The target is a bacterial DUF503 domain-containing protein, with this sequence: MIIGVRTFDLYIPGCRSLKEKRFVVKSLRDKIRSRFNVSVAEVDHHDLWQRVKIAVVVVNTSADYTNGLLDKVLQIVESERRVNIIEIQTELL

The starting antibody Fv, numbered sequentially along each chain, is: VH: EVQLEESGGGLVTPGGSLRLSCAASGYISRNHNMSWVRQTPEKRLEWVAFIGPLSSRTSYPDTVKGRFTISRDDAKNTLYLQMSSLQSEDTAMYYCTRIDLVLPDYWGRGTTLTVSS VL: QAVVTQESALTTSPGETVTLTCRSSTGAITDRDNANWVQEKPDHLFTGLIGASRNRFAGVPVRFSGSLIGGKAALTITGAQTEDEAIYFCALFSSMKYVFGGGTKLTVL

This is the structural model for those sequences.
Amino acid sequence: MIIGVRTFDLYIPGCRSLKEKRFVVKSLRDKIRSRFNVSVAEVDHHDLWQRVKIAVVVVNTSADYTNGLLDKVLQIVESERRVNIIEIQTELL
Amino acid sequence: EVQLEESGGGLVTPGGSLRLSCAASGYISRNHNMSWVRQTPEKRLEWVAFIGPLSSRTSYPDTVKGRFTISRDDAKNTLYLQMSSLQSEDTAMYYCTRIDLVLPDYWGRGTTLTVSS
Amino acid sequence: QAVVTQESALTTSPGETVTLTCRSSTGAITDRDNANWVQEKPDHLFTGLIGASRNRFAGVPVRFSGSLIGGKAALTITGAQTEDEAIYFCALFSSMKYVFGGGTKLTVL
């Protein structure tokens, strides 16, 4: 059993409310979940308008497949023009 | 503490190629954005390349697009700049930078590229 | 492409407050332009000070602050010190691209 976890620490320039932040985060989460069978959650920076940390978690039997899937998720995050990636961390358990 | 050390600069004739390297030590994470910035003989700073975490996204100004390629080897904590079709206006001191948030927060001491006949 | 403009030189005295500005040829600077401030000291010693308009980075003295005012990015040094004599560059980050200003030489006499 392989558990892949990738966290994305994100900056949202010009975001002026928690409502606006939630809209951006929801849009990103929906894009990820529409393409992949993964869990996506906001895991830090809940009080900040311009920061969010999201975690993407997948379970599979292959490390190569898991890393490939997480890389495709990364491509979606990098395509989102409303966010800048500050940091990414990856763990396979 | 983060330390960046550039190498590979030198004298090249117009049209030539050269690869710059940047060795990182201390806490450098494969998880950060990195860039190359050059300072011209006129003391102006020009950004020349950007690379995202895990080599995911690259970006270049039009002045170097198609001639320069940024890459990273995260196992070796090393950043590269492959340069081709070099011209005299590429003469500069080249700096490797780490980016945190959107700020180039740590800079190396630079390596000099001179393009002349 | 945008041109980023800074004062070429400013002079201040120890203990005084000085403000350096950064302007874009394409219009008012907003938080989406991600204004950054970088310090160059003698012998090519570059250090990032302020990111994303106002975020002071670790090890940067509290007398440095960043803001957006009047459509410009601003770096304010409250209580300037002699070691603050340096060249200060503004850089905007938008659409995965950086544009640097020409730098402001700050003299502290």

Every structure and binding outcome here is a prediction drawn from a modelled interface, and none has been measured.

What does light-chain Asp31→Gln do in the first trial?

Prediction: The modelled interface deteriorates. Asp31 lies in CDR-L1 and only grazes the target's Tyr11, Gly14, Arg16 and Gln50. Glutamine is longer and uncharged, and with it the antibody has no reliable pose. Losing an attraction to the target's Arg16 may matter, though such faint contacts are thin evidence. The starting design remains the template, the best design so far and the base for each new swap.

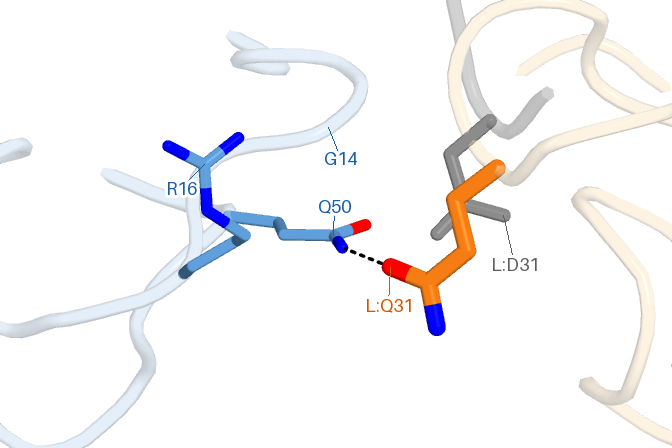
Light-chain Asp31→Gln near the target's Gly14, Arg16 and Gln50, with the old side chain in gray, the new one in orange and target residues in blue. Throughout, dashed lines are the polar contacts of just the one model drawn; some don't hold up in repeat predictions, and the text doesn't count them.

How does light-chain Asp31→Tyr fare at the same position?

Prediction: This variant is inferior by the score. An aromatic ring could offer more surface to the target's loop around Gly14, but no dependable pose emerges. Glutamine and tyrosine both add bulk and remove the negative charge, so the site may prefer a short, acidic residue. Asp31 stays.

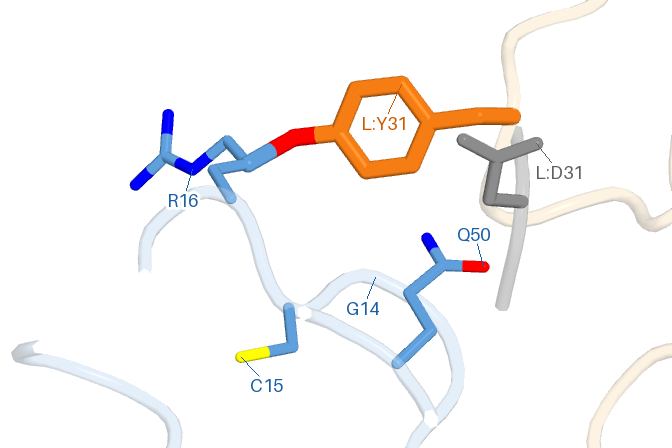
Light-chain Asp31→Tyr beside the target's Gly14, Cys15, Arg16 and Gln50.

What happens one residue along, with light-chain Arg32→Tyr?

Prediction: The swap is expected to give a weaker binder. Arg32 brushes the target's Pro13, Gly14 and Glu20, while the tyrosine variant cannot be placed with confidence. A flexible, positive side chain plausibly suits the neighbourhood of the acidic Glu20 better than a rigid ring does. The template keeps its arginine.

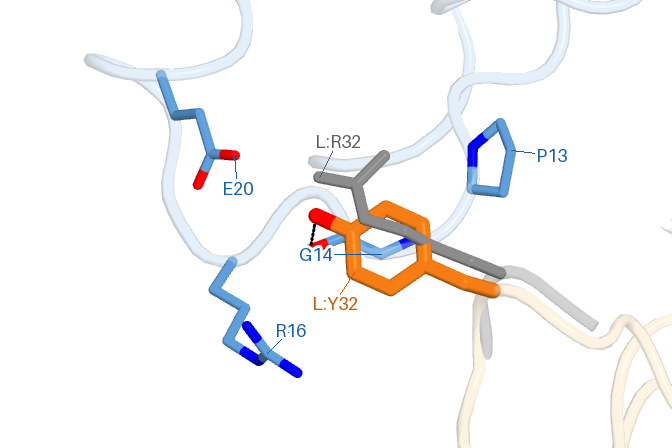
Light-chain Arg32→Tyr with the target's Pro13, Gly14, Arg16 and Glu20.

Turning to CDR-H2, what is the effect of heavy-chain Leu54→Asp?

Prediction: It is predicted to impair binding. Leu54 rests against the target's Leu74 and Ile88, a hydrophobic patch where a helix meets a strand. With aspartate the pose becomes uncertain, probably because a carboxylate is costly to strip of water and covers that patch poorly. Leucine is retained.

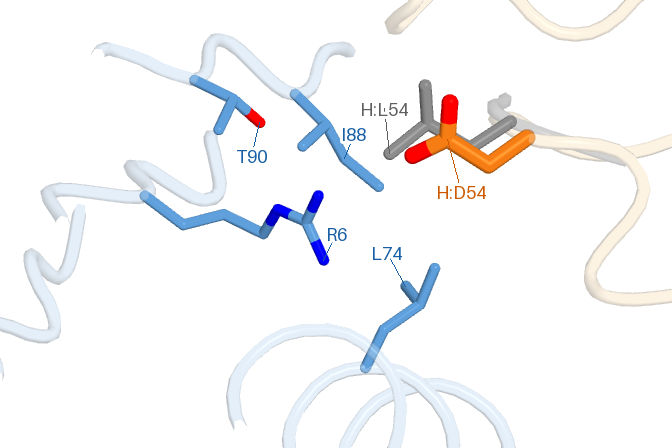
Heavy-chain Leu54→Asp, laid onto the earlier design's pose, among the target's Arg6, Leu74, Ile88 and Thr90.

What comes of pairing heavy-chain Asp100→Ser + light-chain Ser95→Asp?

Prediction: The modelled interface improves greatly. Heavy-chain position 100, in CDR-H3, only skims the target's Ile86 before and after, and light-chain position 95, in CDR-L3, has no lasting contact with the target in either form. The differences appear elsewhere: heavy-chain Ser56 gains a backbone hydrogen bond to the target's Gln75, while heavy-chain Asn31 stops packing against the target's Glu87.

Moving a negative charge from one loop to another may alter how the loops sit, but the contacts do not explain so large a gain, and neither swap can be credited alone. Both enter the template.

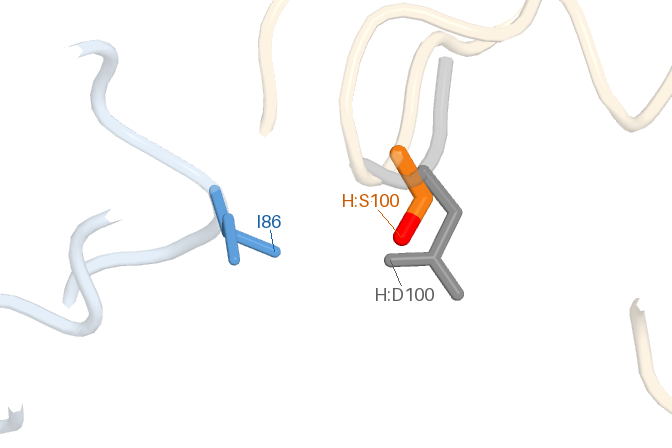
Heavy-chain Asp100→Ser next to the target's Ile86.

How does the new template respond to light-chain Asn34→His?

Prediction: The swap is predicted to be damaging. Asn34, in CDR-L1, forms a hydrogen bond with the target's Tyr11. Histidine gives that up and leans on the target's Pro13 instead. The new packing apparently does not repay the loss of a well-placed polar contact, so asparagine stays.

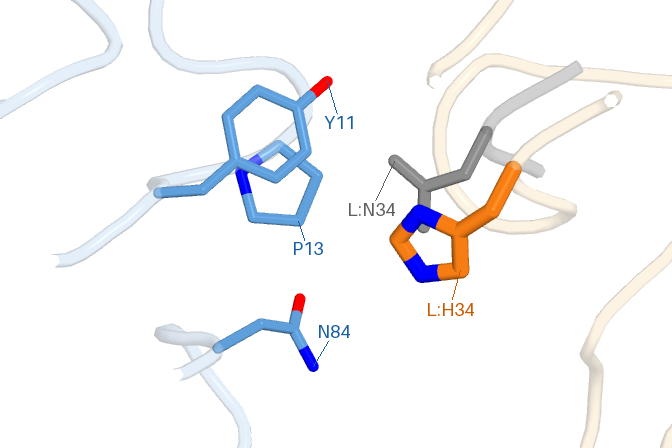
Light-chain Asn34→His with the target's Tyr11, Pro13 and Asn84.

What about heavy-chain Leu54→Ala + Leu101→Met?

Prediction: The pair is far inferior by the score. In the template, Leu54 covers the target's Leu74 and Ile88, and Leu101 in CDR-H3 sits against the target's Tyr11 and Ile86. The variant has no trustworthy pose. Alanine removes most of one hydrophobic side chain, and methionine makes the other longer and more flexible. Either could be responsible, and neither is kept.

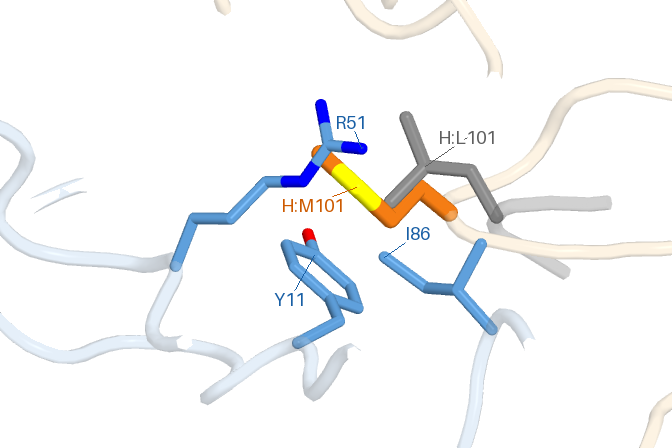
Heavy-chain Leu101→Met near the target's Tyr11, Arg51 and Ile86.

Where does heavy-chain Asn31→Asp + Leu54→Ile lead?

Prediction: The result is expected to be a much weaker binder. Asn31, in CDR-H1, packs against the target's Ile88 and hydrogen-bonds with it backbone to backbone, while Leu54 meets the same residue and Leu74. After the swaps, no pose is well defined.

Aspartate would put a negative charge near the target's Glu87, and isoleucine branches closer to the backbone than leucine, which could spoil the fit despite their similar hydrophobicity. This trial cannot separate the two effects. The template is unchanged.

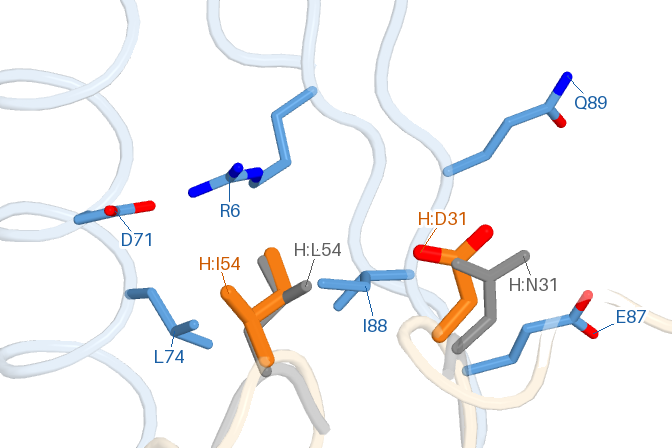
Heavy-chain Asn31→Asp + Leu54→Ile, with target residues including Leu74, Glu87 and Ile88.

What follows from heavy-chain Pro53→Trp + light-chain Ala52→Tyr?

Prediction: The modelled interface deteriorates sharply. Heavy-chain Pro53, in CDR-H2, touches the target's Ile88, and light-chain Ala52, in CDR-L2, touches the target's Tyr11. With aromatic rings at both sites, the model finds no convincing pose. Each small residue already reaches the target, so crowding at one or both is a reasonable guess. Both swaps are dropped.

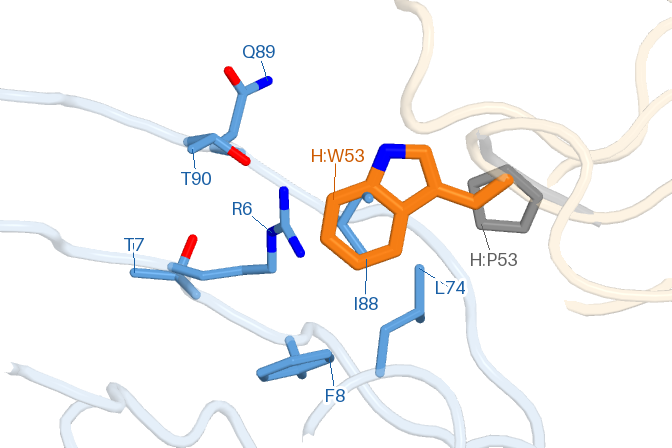
Heavy-chain Pro53→Trp, laid onto the earlier design's pose, with target residues including Arg6, Phe8, Leu74 and Ile88.

How much difference does heavy-chain Ser56→Thr make?

Prediction: It is predicted to impair binding severely. Ser56, in CDR-H2, nestles against the target's helix, packing on Leu74 and Glu78, hydrogen-bonding to Glu78 and making a backbone hydrogen bond to Gln75. Threonine keeps the hydroxyl, yet the variant loses a reliable pose. Its extra methyl group may not fit so close to the helix, or may disfavor the loop's shape. Serine remains.

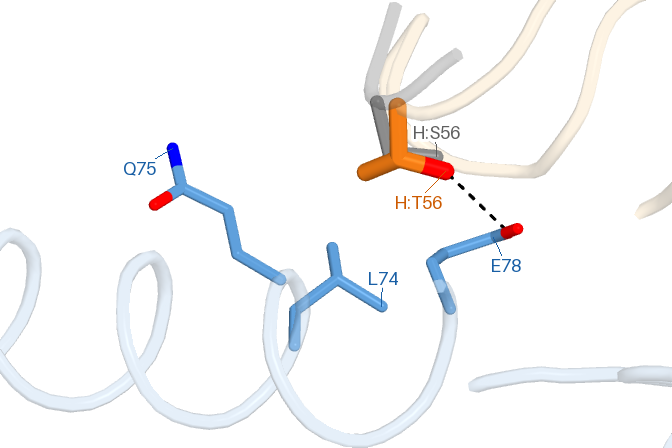
Heavy-chain Ser56→Thr against the target's Leu74, Gln75 and Glu78.

Back in CDR-H1, what does heavy-chain His32→Tyr do?

Prediction: This swap is predicted to be advantageous. His32 packs against the target's Glu87, on the strand that the heavy chain runs alongside. Tyrosine preserves that packing and adds a hydrogen bond to the same residue. The likely benefit is a ring that lies along the glutamate while a hydroxyl reaches its carboxylate. Tyr32 joins the template.

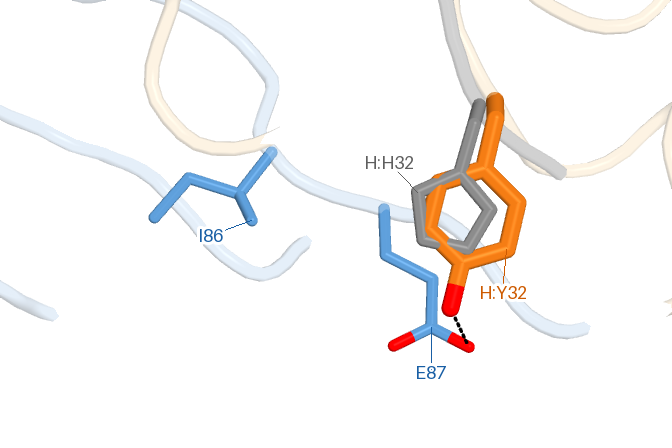
Heavy-chain His32→Tyr beside the target's Ile86 and Glu87.

And if that position changes again, with heavy-chain Tyr32→Glu?

Prediction: The variant is markedly inferior by the score. Tyrosine both packs on the target's Glu87 and hydrogen-bonds to it, whereas the glutamate variant has no settled pose. Glutamate lacks a ring and would set one negative charge against another. Histidine and tyrosine both offer a ring and can donate a hydrogen bond, which may be why they fare better here. Tyr32 is kept.

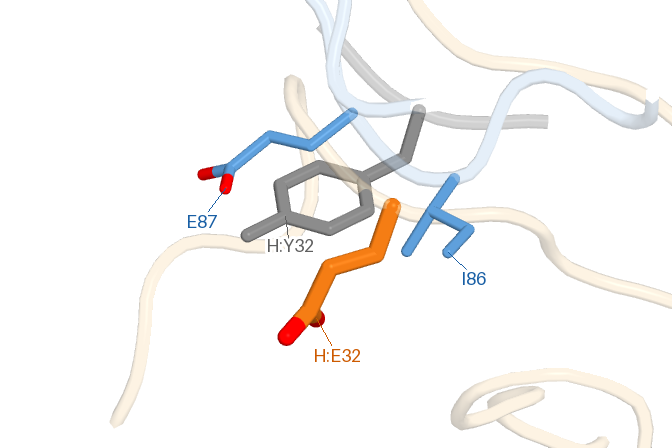
Heavy-chain Tyr32→Glu with the target's Ile86 and Glu87.

What is the outcome of heavy-chain Pro53→Ala?

Prediction: Here the swap is expected to give a far weaker binder. Pro53 packs against the target's Ile88, and with alanine the complex cannot be modelled confidently. Proline restricts the backbone and may help hold CDR-H2 in shape in this particular template, although that single contact says little about the cause. Proline stays.

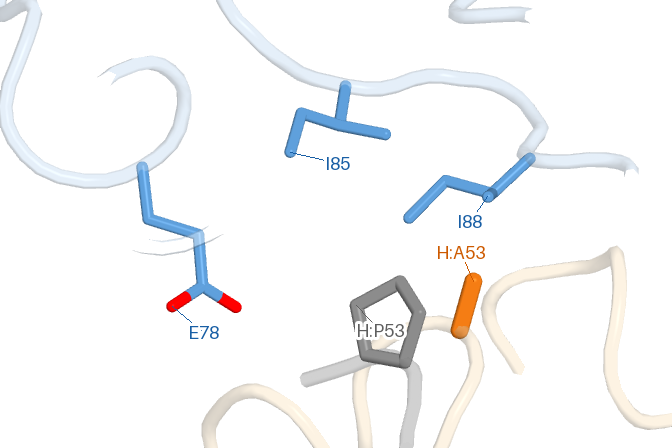
Heavy-chain Pro53→Ala near the target's Glu78, Ile85 and Ile88.

What does heavy-chain Pro104→Lys bring to CDR-H3?

Prediction: The swap is predicted to improve binding. Neither proline nor lysine makes a persistent contact with the target, but the neighbouring heavy-chain residues rearrange. Leu101 trades the target's Ile86 for Asn84, and Val102 and Leu103 now pack against Ile86. Heavy-chain Asn31 loses a hydrogen bond to the backbone of the target's Ile88, though their backbone-to-backbone bond survives.

The effect looks indirect, as though removing proline lets the loop lay its hydrophobic residues more fully on the strand. Lys104 becomes part of the template.

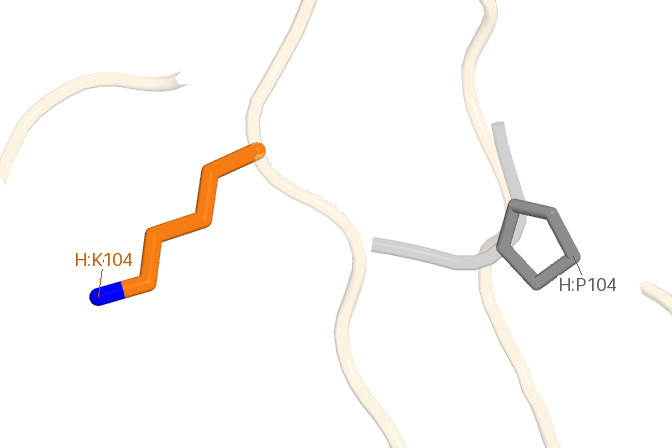
Heavy-chain Pro104→Lys, with the old binder laid onto the new pose and no target residue close enough to be drawn.

With heavy-chain Lys104 in place, how does heavy-chain Pro53→Ala fare?

Prediction: This time it is predicted to be tolerated, with the score essentially level. Alanine packs against the target's Ile88 just as proline does. Heavy-chain Leu54 gains packing on the target's Arg6, while heavy-chain Arg30 comes near that same arginine, an unfavorable meeting of like charges.

Proline is therefore not essential in every background. A better-seated CDR-H3 might make CDR-H2 more forgiving, but the contacts do not establish why the two alanine trials differ. With nothing gained, the template keeps Pro53.

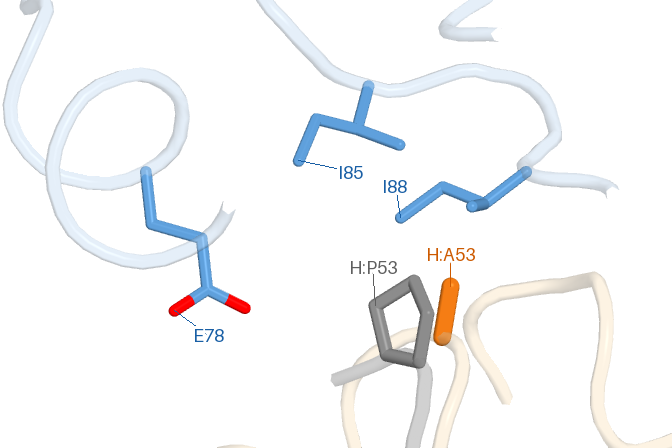
Heavy-chain Pro53→Ala with the target's Glu78, Ile85 and Ile88.

The best design overall carries heavy-chain His32→Tyr + Asp100→Ser + Pro104→Lys and light-chain Ser95→Asp. It has a confidently modelled interface and is far superior to the start by the score.

Its sequence is: VH: EVQLEESGGGLVTPGGSLRLSCAASGYISRNYNMSWVRQTPEKRLEWVAFIGPLSSRTSYPDTVKGRFTISRDDAKNTLYLQMSSLQSEDTAMYYCTRISLVLKDYWGRGTTLTVSS VL: QAVVTQESALTTSPGETVTLTCRSSTGAITDRDNANWVQEKPDHLFTGLIGASRNRFAGVPVRFSGSLIGGKAALTITGAQTEDEAIYFCALFSDMKYVFGGGTKLTVL

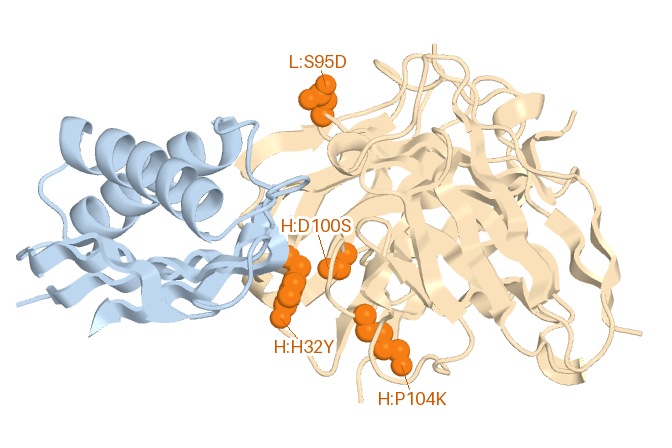
The whole final complex, with the target in pale blue, the binder in pale orange and the side chains that differ from the start as orange spheres.

The predictions favor a binder that grips the target's strand from Asn84 to Ile88 together with the adjacent helix. Along the strand, heavy-chain Asn31 and Asn33 hydrogen-bond to the target's backbone, and heavy-chain position 32 does best with a hydrogen-bond-donating ring against Glu87. The target's Leu74 and Ile88 suit leucine at heavy-chain 54, with a compact residue at 53. The helix calls for a small serine at heavy-chain 56, and heavy-chain Arg57 forms a salt bridge with its Glu78.

Around the target's Tyr11 and Ile86, the models favor the hydrophobic run of heavy-chain Leu101, Val102 and Leu103, with lysine preferred to proline just after it. Light-chain Ala52 also packs on Tyr11, and the light chain does best keeping Asp31, Arg32 and Asn34. The pairing of heavy-chain Ser100 with light-chain Asp95 is worth retaining too, a reminder that residues making little contact can matter a great deal.

The predictions argue against acidic side chains facing the target's Glu87 or its Leu74 and Ile88 patch, extra bulk at heavy-chain 56, and tyrosine at light-chain 31 or 32. They also caution against assuming that a swap behaves the same way once the template has changed.